Side-chain replacements in a nanobody against an XRE family regulator

The nanobody covers a largely helical surface of its target, an XRE family transcriptional regulator from Eubacteriales. This surface combines exposed tyrosines and small aliphatic side chains with several acidic residues and a lysine in an adjoining loop. All structures and effects described here are computed, and none comes from a binding measurement.

Target sequence: MSLSIELAIKKYLADRGIRQSFVSEKCGFTKQKMYAITSGKQKVTADEYGLICEAVGVPYDYFYNAVSDNNVL

Starting nanobody sequence: QVQLQESGGGLVQAGGSLRLSCAVSGSSVGIFRADWYRQAPGKQRELVASLDISGSTDYADSVKGRFTITRDNAKNTVYLQMNSLKPEDTAVYYCHALVFYFGGRRGSGNYWGQGTQVTVSS

Co-folded model of the target and the binder:
């Protein structure tokens, strides 16, 4: 079953013990915005996606490739 | 040099099917959102289908149940499967994509294809 990009990000953070608050602080997001994105209530924009990749230290194609392969890394 | 190229248009009988393709060229790019628009002669361009990177789709009421938008991220290609075609589907179909750049600095851009003609005869 495929995951959305937002849920792939959520799973990545959960699997690695990365706090959403850490990511939101690095991205300049409110905690509310970060939660809305990772819960699937708000779609991530292209700029926000890039900022999240930078915050967690993965290449920009990381989550993009995960959803195209029907897997979560 | 990002470019979008539509293909798969042509002449088809009513009730028939066509699959349009929109290939996004460019190094280290991905499709963050894709849309199909259409414009019939003398009419305003209208959104037909959209697909975002999260898998959410949206369709114009006039095509719901007949058209399906999909993508293949490995090929950077978006498809529009058009079934049960009607003469009123006759139009030039345009691909639009929000393309994200994976290489170098963070960035994205919006791009349009040149269009492909779909003609549905009765």
């Amino acid at each position: 079953m495929s995951l959305s990009i937002e849920l792939a990000i959520k799973k990545y953070l959960a699997d690695r013990g990365i706090r959403q608050s850490f990511v939101s602080e690095k991205c300049g997001f409110t905690k509310q915005k970060m939660y809305a994105i990772t819960s699937g209530k708000q779609k991530v924009t292209a700029d926000e996606y890039g900022l999240i990749c930078e915050a967690v230290g993965v290449p920009y194609d990381y989550f993009y490739n995960a959803v195209s392969d029907n897997n979560v890394l | 040099q990002v470019q979008l190229q539509e293909s798969g248009g042509g002449l088809v009988q009513a009730g028939g099917s066509l699959r349009l393709s929109c290939a996004v060229s460019g190094s280290s790019v991905g499709i963050f959102r894709a849309d199909w628009y259409r414009q019939a002669p003398g009419k305003q361009r209208e959104l037909v289908a959209s697909l975002d990177i999260s898998g959410s789709t949206d369709y114009a009421d006039s095509v719901k149940g007949r058209f399906t938008i999909t993508r293949d991220n490995a090929k950077n290609t978006v498809y529009l499967q058009m079934n049960s075609l009607k003469p009123e589907d006759t139009a030039v179909y345009y691909c639009h994509a929000l393309v994200f750049y994976f290489g170098g600095r963070r960035g994205s851009g919006n791009y349009w294809g040149q269009g492909t003609q779909v003609t549905v005869s009765s």

Residues are numbered sequentially along each chain, without an antibody numbering scheme. Every replacement is made in the nanobody and compared with the best design so far, initially the starting sequence.

The first design carries F32Y in CDR1, where the phenylalanine rests against target residues V44, T45, A46 and Y49. It underperforms in silico, and no reliable binding pose emerges. The added hydroxyl may be hard to accommodate in this mostly nonpolar site.

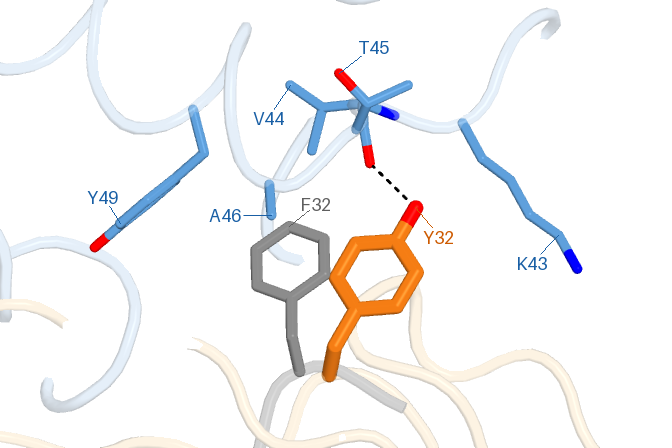
F32Y is shown near target K43, V44, T45, A46 and Y49, with the old side chain gray, the new one orange and target residues blue. The close-ups each come from a single predicted structure, whose polar contacts are dashed; the text follows the consensus of the predictions, so the two can differ.

In CDR2, S54D replaces a serine that hydrogen-bonds to target E6. Predicted binding is essentially unchanged. The pose shifts, and the aspartate forms a salt bridge with target K43, a backbone hydrogen bond with S2 and a contact with S4. Nanobody F32 trades target T45 and A46 for I5 and Y64. Gains and losses appear to cancel, and serine is retained.

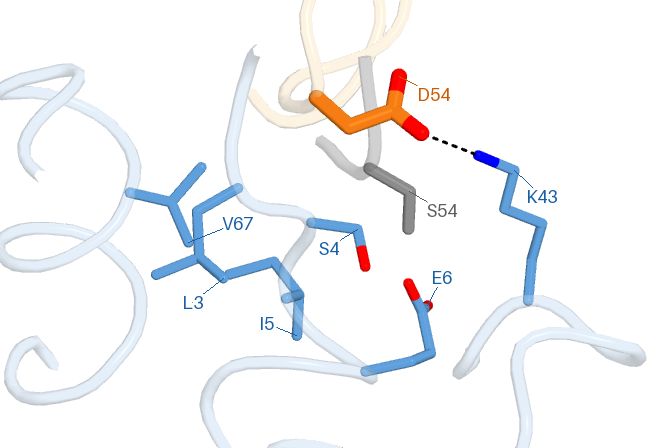
S54D is shown with target L3, S4, I5, E6, K43 and V67.

R106T alters a CDR3 arginine that forms salt bridges with target D47 and E54 and lies along G50, L51 and Y60. The replacement is predicted to be deleterious, leaving the nanobody's placement uncertain. Threonine has neither the charge nor the reach of arginine, and both probably matter on this acidic stretch.

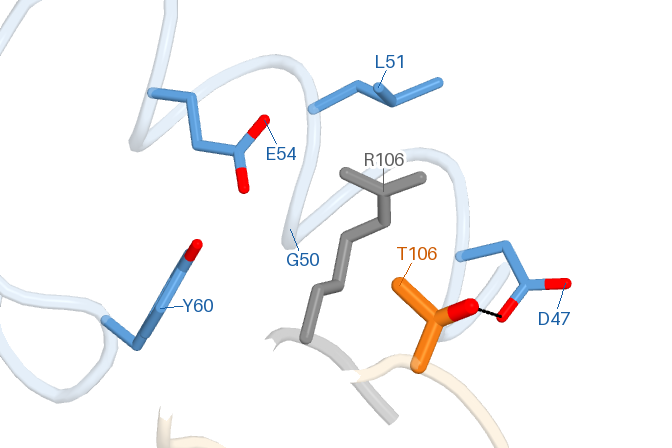
R106T is shown with target D47, G50, L51, E54 and Y60.

Back in CDR1, I31Y changes a residue whose backbone hydrogen-bonds to target Y64. This design comes out behind in the prediction and has no dependable pose. A backbone bond needs no particular side chain, so the larger ring may instead disturb the loop that presents it.

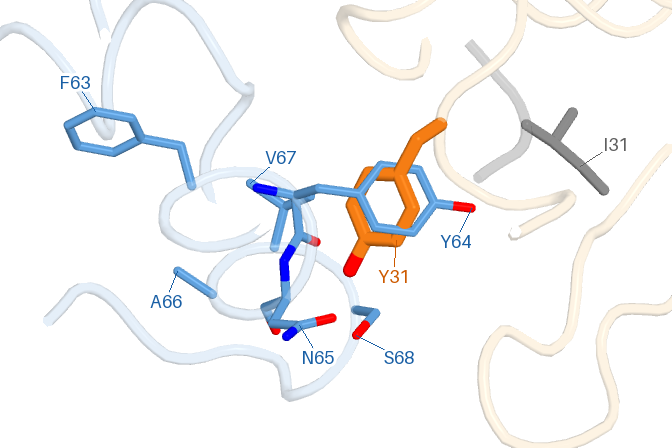
I31Y, overlaid on the earlier pose, is shown with target residues F63 through S68.

The neighboring glycine, which only grazes target Y64, is replaced in G30N. Predicted binding is reduced, and the complex cannot be modelled with confidence. So faint a contact explains little, although glycine may permit a loop shape that asparagine favors less.

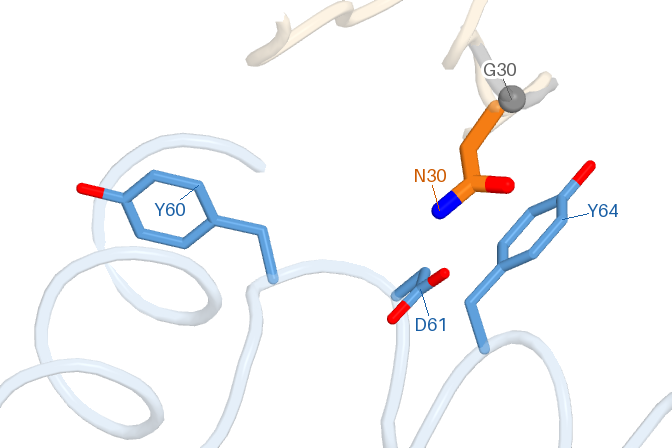
G30N, overlaid on the earlier pose, is shown with target Y60, D61 and Y64.

Y101R exchanges a CDR3 tyrosine that makes only marginal contact with target Y60. The design underperforms in silico and yields no trustworthy pose. The contacts do not account for this result; the tyrosine may help to shape its own loop.

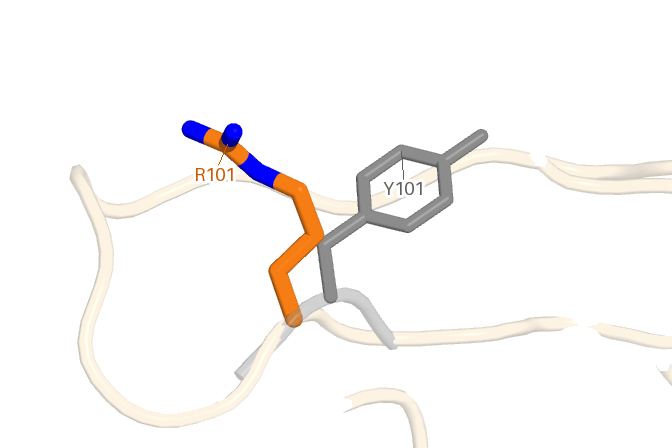
Y101R is shown with no target residue close enough to be drawn.

One position along, F102L replaces a ring that lies against target Y60, D61 and Y64. The change is predicted to weaken binding, with no well-defined complex. Leucine is also hydrophobic, but its shorter, branched side chain may fit poorly against the two tyrosines.

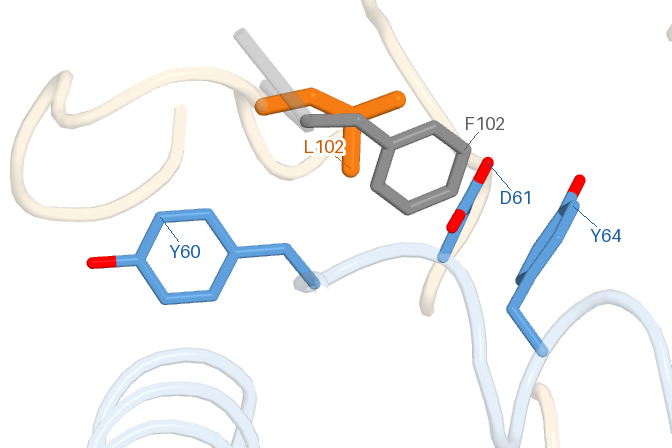
F102L, overlaid on the earlier pose, is shown with target Y60, D61 and Y64.

S56T adds a methyl group to a CDR2 serine that hydrogen-bonds to target K43. It is predicted to be neutral. Threonine keeps the bond and also leans against the lysine, suggesting room for the methyl but little benefit from it. The replacement is not carried forward.

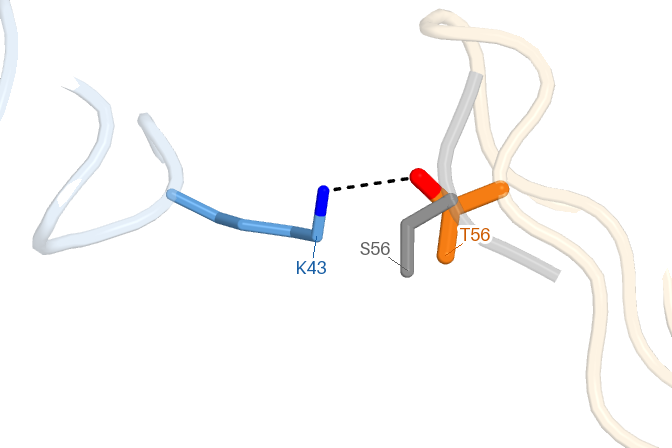
S56T is shown beside target K43.

With F102I, the phenylalanine contacting target Y60, D61 and Y64 becomes isoleucine. Predicted binding is reduced, and the pose is unresolved. Like leucine, isoleucine is branched and may be unable to lie closely along this surface.

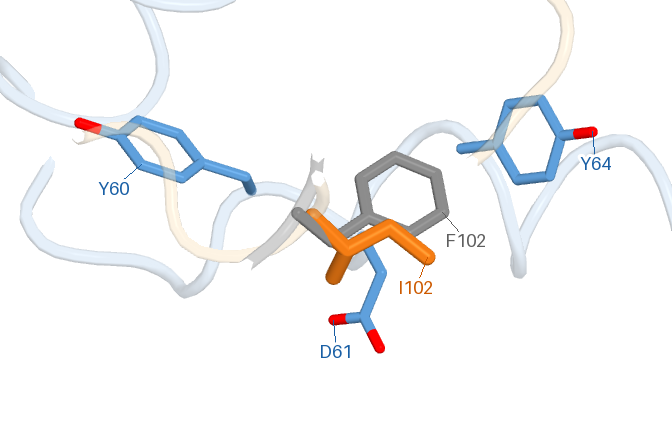
F102I, overlaid on the earlier pose, is shown with target Y60, D61 and Y64.

I31V shortens the CDR1 isoleucine whose backbone bonds to target Y64. The two designs come out about level in the prediction. The hydrogen bond persists, and valine probably preserves the loop because it too is nonpolar and β-branched. Isoleucine stays in place.

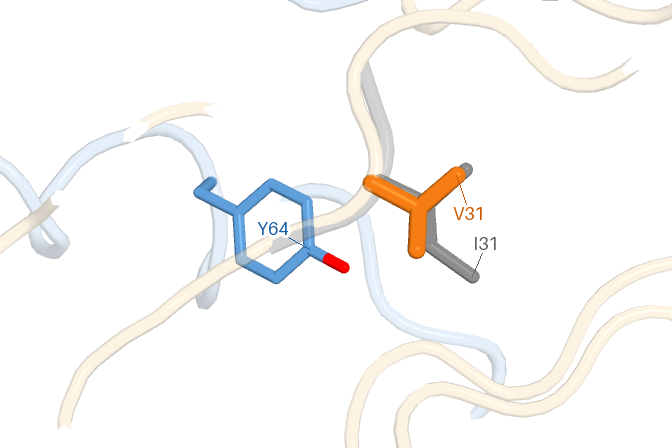
I31V is shown beside target Y64.

F102Y adds a hydroxyl to the ring that meets target Y60, D61 and Y64. This design falls behind in the prediction, without a credible pose. Aromatic character is evidently insufficient, and the hydroxyl may crowd the site or become buried without a suitable partner.

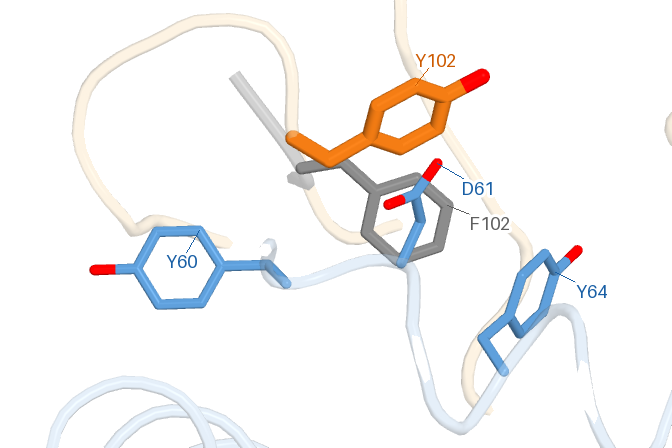
F102Y is shown with target Y60, D61 and Y64.

L98N places a polar amide at a CDR3 position where leucine only brushes target A46. Predicted binding is greatly improved, and this becomes the best design so far. The asparagine likewise makes little contact with A46, but nanobody S108 gains a hydrogen bond to target D47, while F102 loses contact with Y64. The benefit is probably indirect, perhaps through a change in how CDR3 settles. Subsequent designs carry N98.

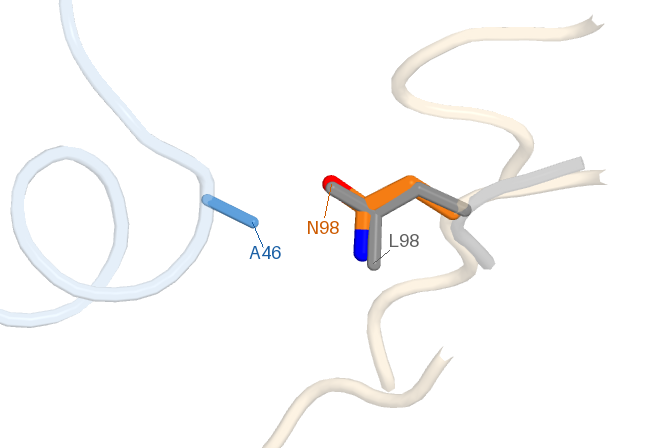
L98N is shown beside target A46.

N110D introduces a negative charge at a CDR3 position with no persistent target contact. The replacement is predicted to be neutral and is not kept. Aspartate also stays clear of the target, which probably explains why its charge matters little.

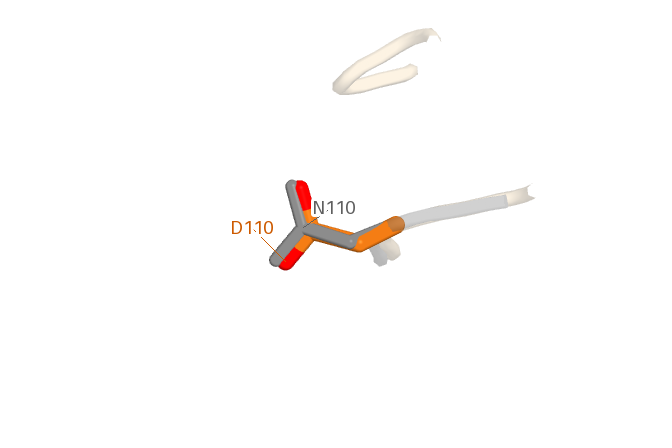
N110D is shown with no target residue within drawing range.

I31T replaces the CDR1 isoleucine, which in the N98 background makes only slight contact with target Y64. The design underperforms badly in silico and has no reliable pose. Threonine resembles the tolerated valine in shape but is polar. Together with I31Y, this suggests a need for a compact nonpolar side chain, possibly to support the loop, although the backgrounds differ.

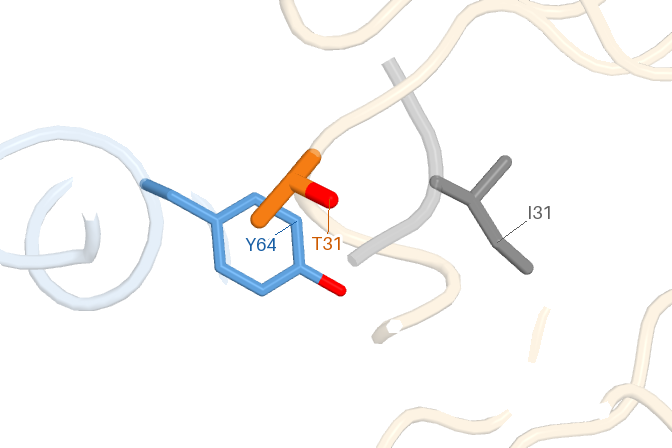
I31T, overlaid on the earlier pose, is shown with target Y64.

In F100Y, a hydroxyl is added to the CDR3 ring that now sits against target Y49 and Y64. The replacement is predicted to weaken binding greatly. The tyrosine contacts target A46, Y49 and Y60 and hydrogen-bonds to the backbone of G50. Nanobody I31 and F102 regain their interactions with target Y64, but the nanobody loses the F32 contact with V44, the N73 bond to S68 and the S108 bond to D47. Accommodating the hydroxyl seems to cost more across the interface than its new bond returns.

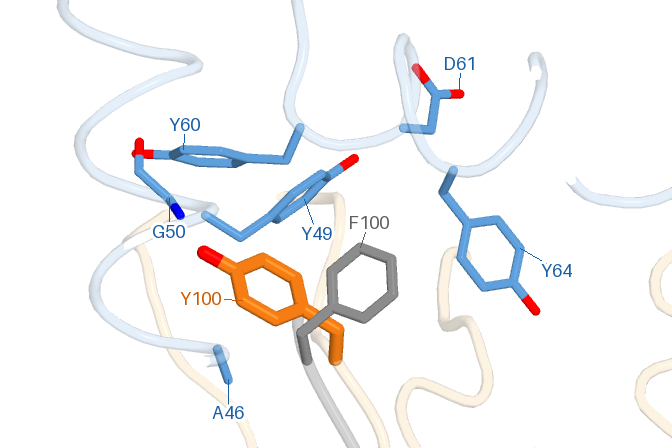
F100Y is shown with target A46, Y49, G50, Y60, D61 and Y64.

F32G removes the CDR1 side chain that covers target V44, T45, A46 and Y49. The design comes out far behind in the prediction, and no convincing complex forms. Glycine presumably leaves this patch uncovered and loosens the loop. With F32Y, the result points to a large, wholly nonpolar side chain here.

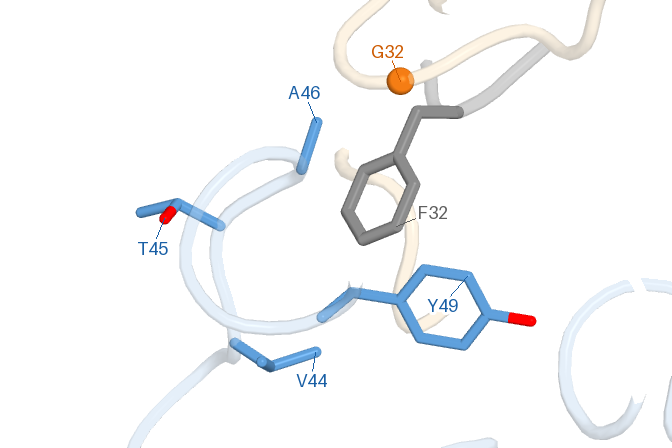
F32G is shown with target V44, T45, A46 and Y49.

F102M replaces the phenylalanine that, in the N98 background, contacts target Y60 and D61. It outperforms the best design so far in silico and is kept. Methionine lies against D61 and Y64, giving up Y60. Its flexible, unbranched chain may follow the surface in a way that the rings and branched chains cannot. Leucine, isoleucine and tyrosine are tested only before L98N, however, so the comparison is imperfect.

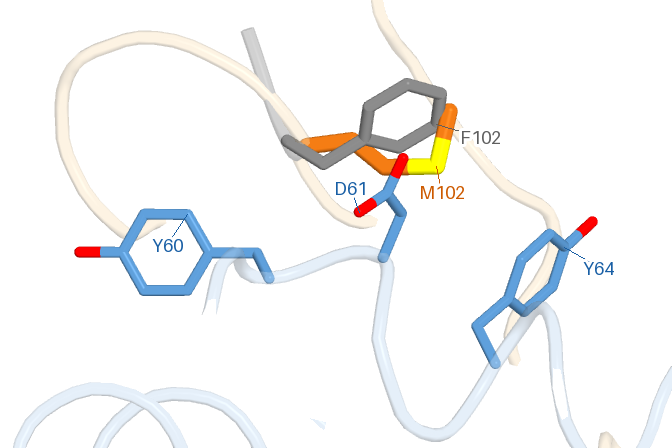
F102M is shown with target Y60, D61 and Y64.

The best design overall combines L98N and F102M. Its predicted binding is greatly improved over the start, and its interface is modelled with confidence.

Final nanobody sequence: QVQLQESGGGLVQAGGSLRLSCAVSGSSVGIFRADWYRQAPGKQRELVASLDISGSTDYADSVKGRFTITRDNAKNTVYLQMNSLKPEDTAVYYCHANVFYMGGRRGSGNYWGQGTQVTVSS

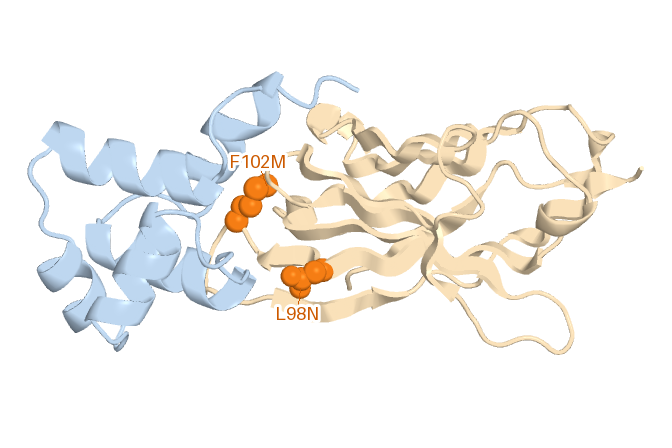
The final complex is shown with the target pale blue, the nanobody pale orange and the replaced side chains as orange spheres.

Against this target, the predictions favor nonpolar side chains over the tyrosine-rich center. Nanobody F32 covers target V44, T45, A46 and Y49, F100 meets Y49 and Y64, and M102 meets D61 and Y64. On the acidic side, they favor a long, positive residue at nanobody position 106, where arginine pairs with target E54 and runs along G50, L51 and Y60. Asparagine is preferred to leucine at position 98, and S108 then bonds to target D47.

The modelled interface also includes nanobody D52 paired with target K43, I53 against I5 and Y64, framework N73 bonded to Y64 and S68, and framework T70 against L73, although none of these positions is varied. The conservative or small polar replacements tried at nanobody positions 54, 56 and 110 make little difference.

The predictions disfavor tyrosine in place of phenylalanine at nanobody positions 32, 100 and 102, branched aliphatic chains at 102, and loss of the ring at 32 or the arginine at 106. They also favor keeping G30, Y101 and either isoleucine or valine at 31, even though these side chains contribute little direct contact with the target.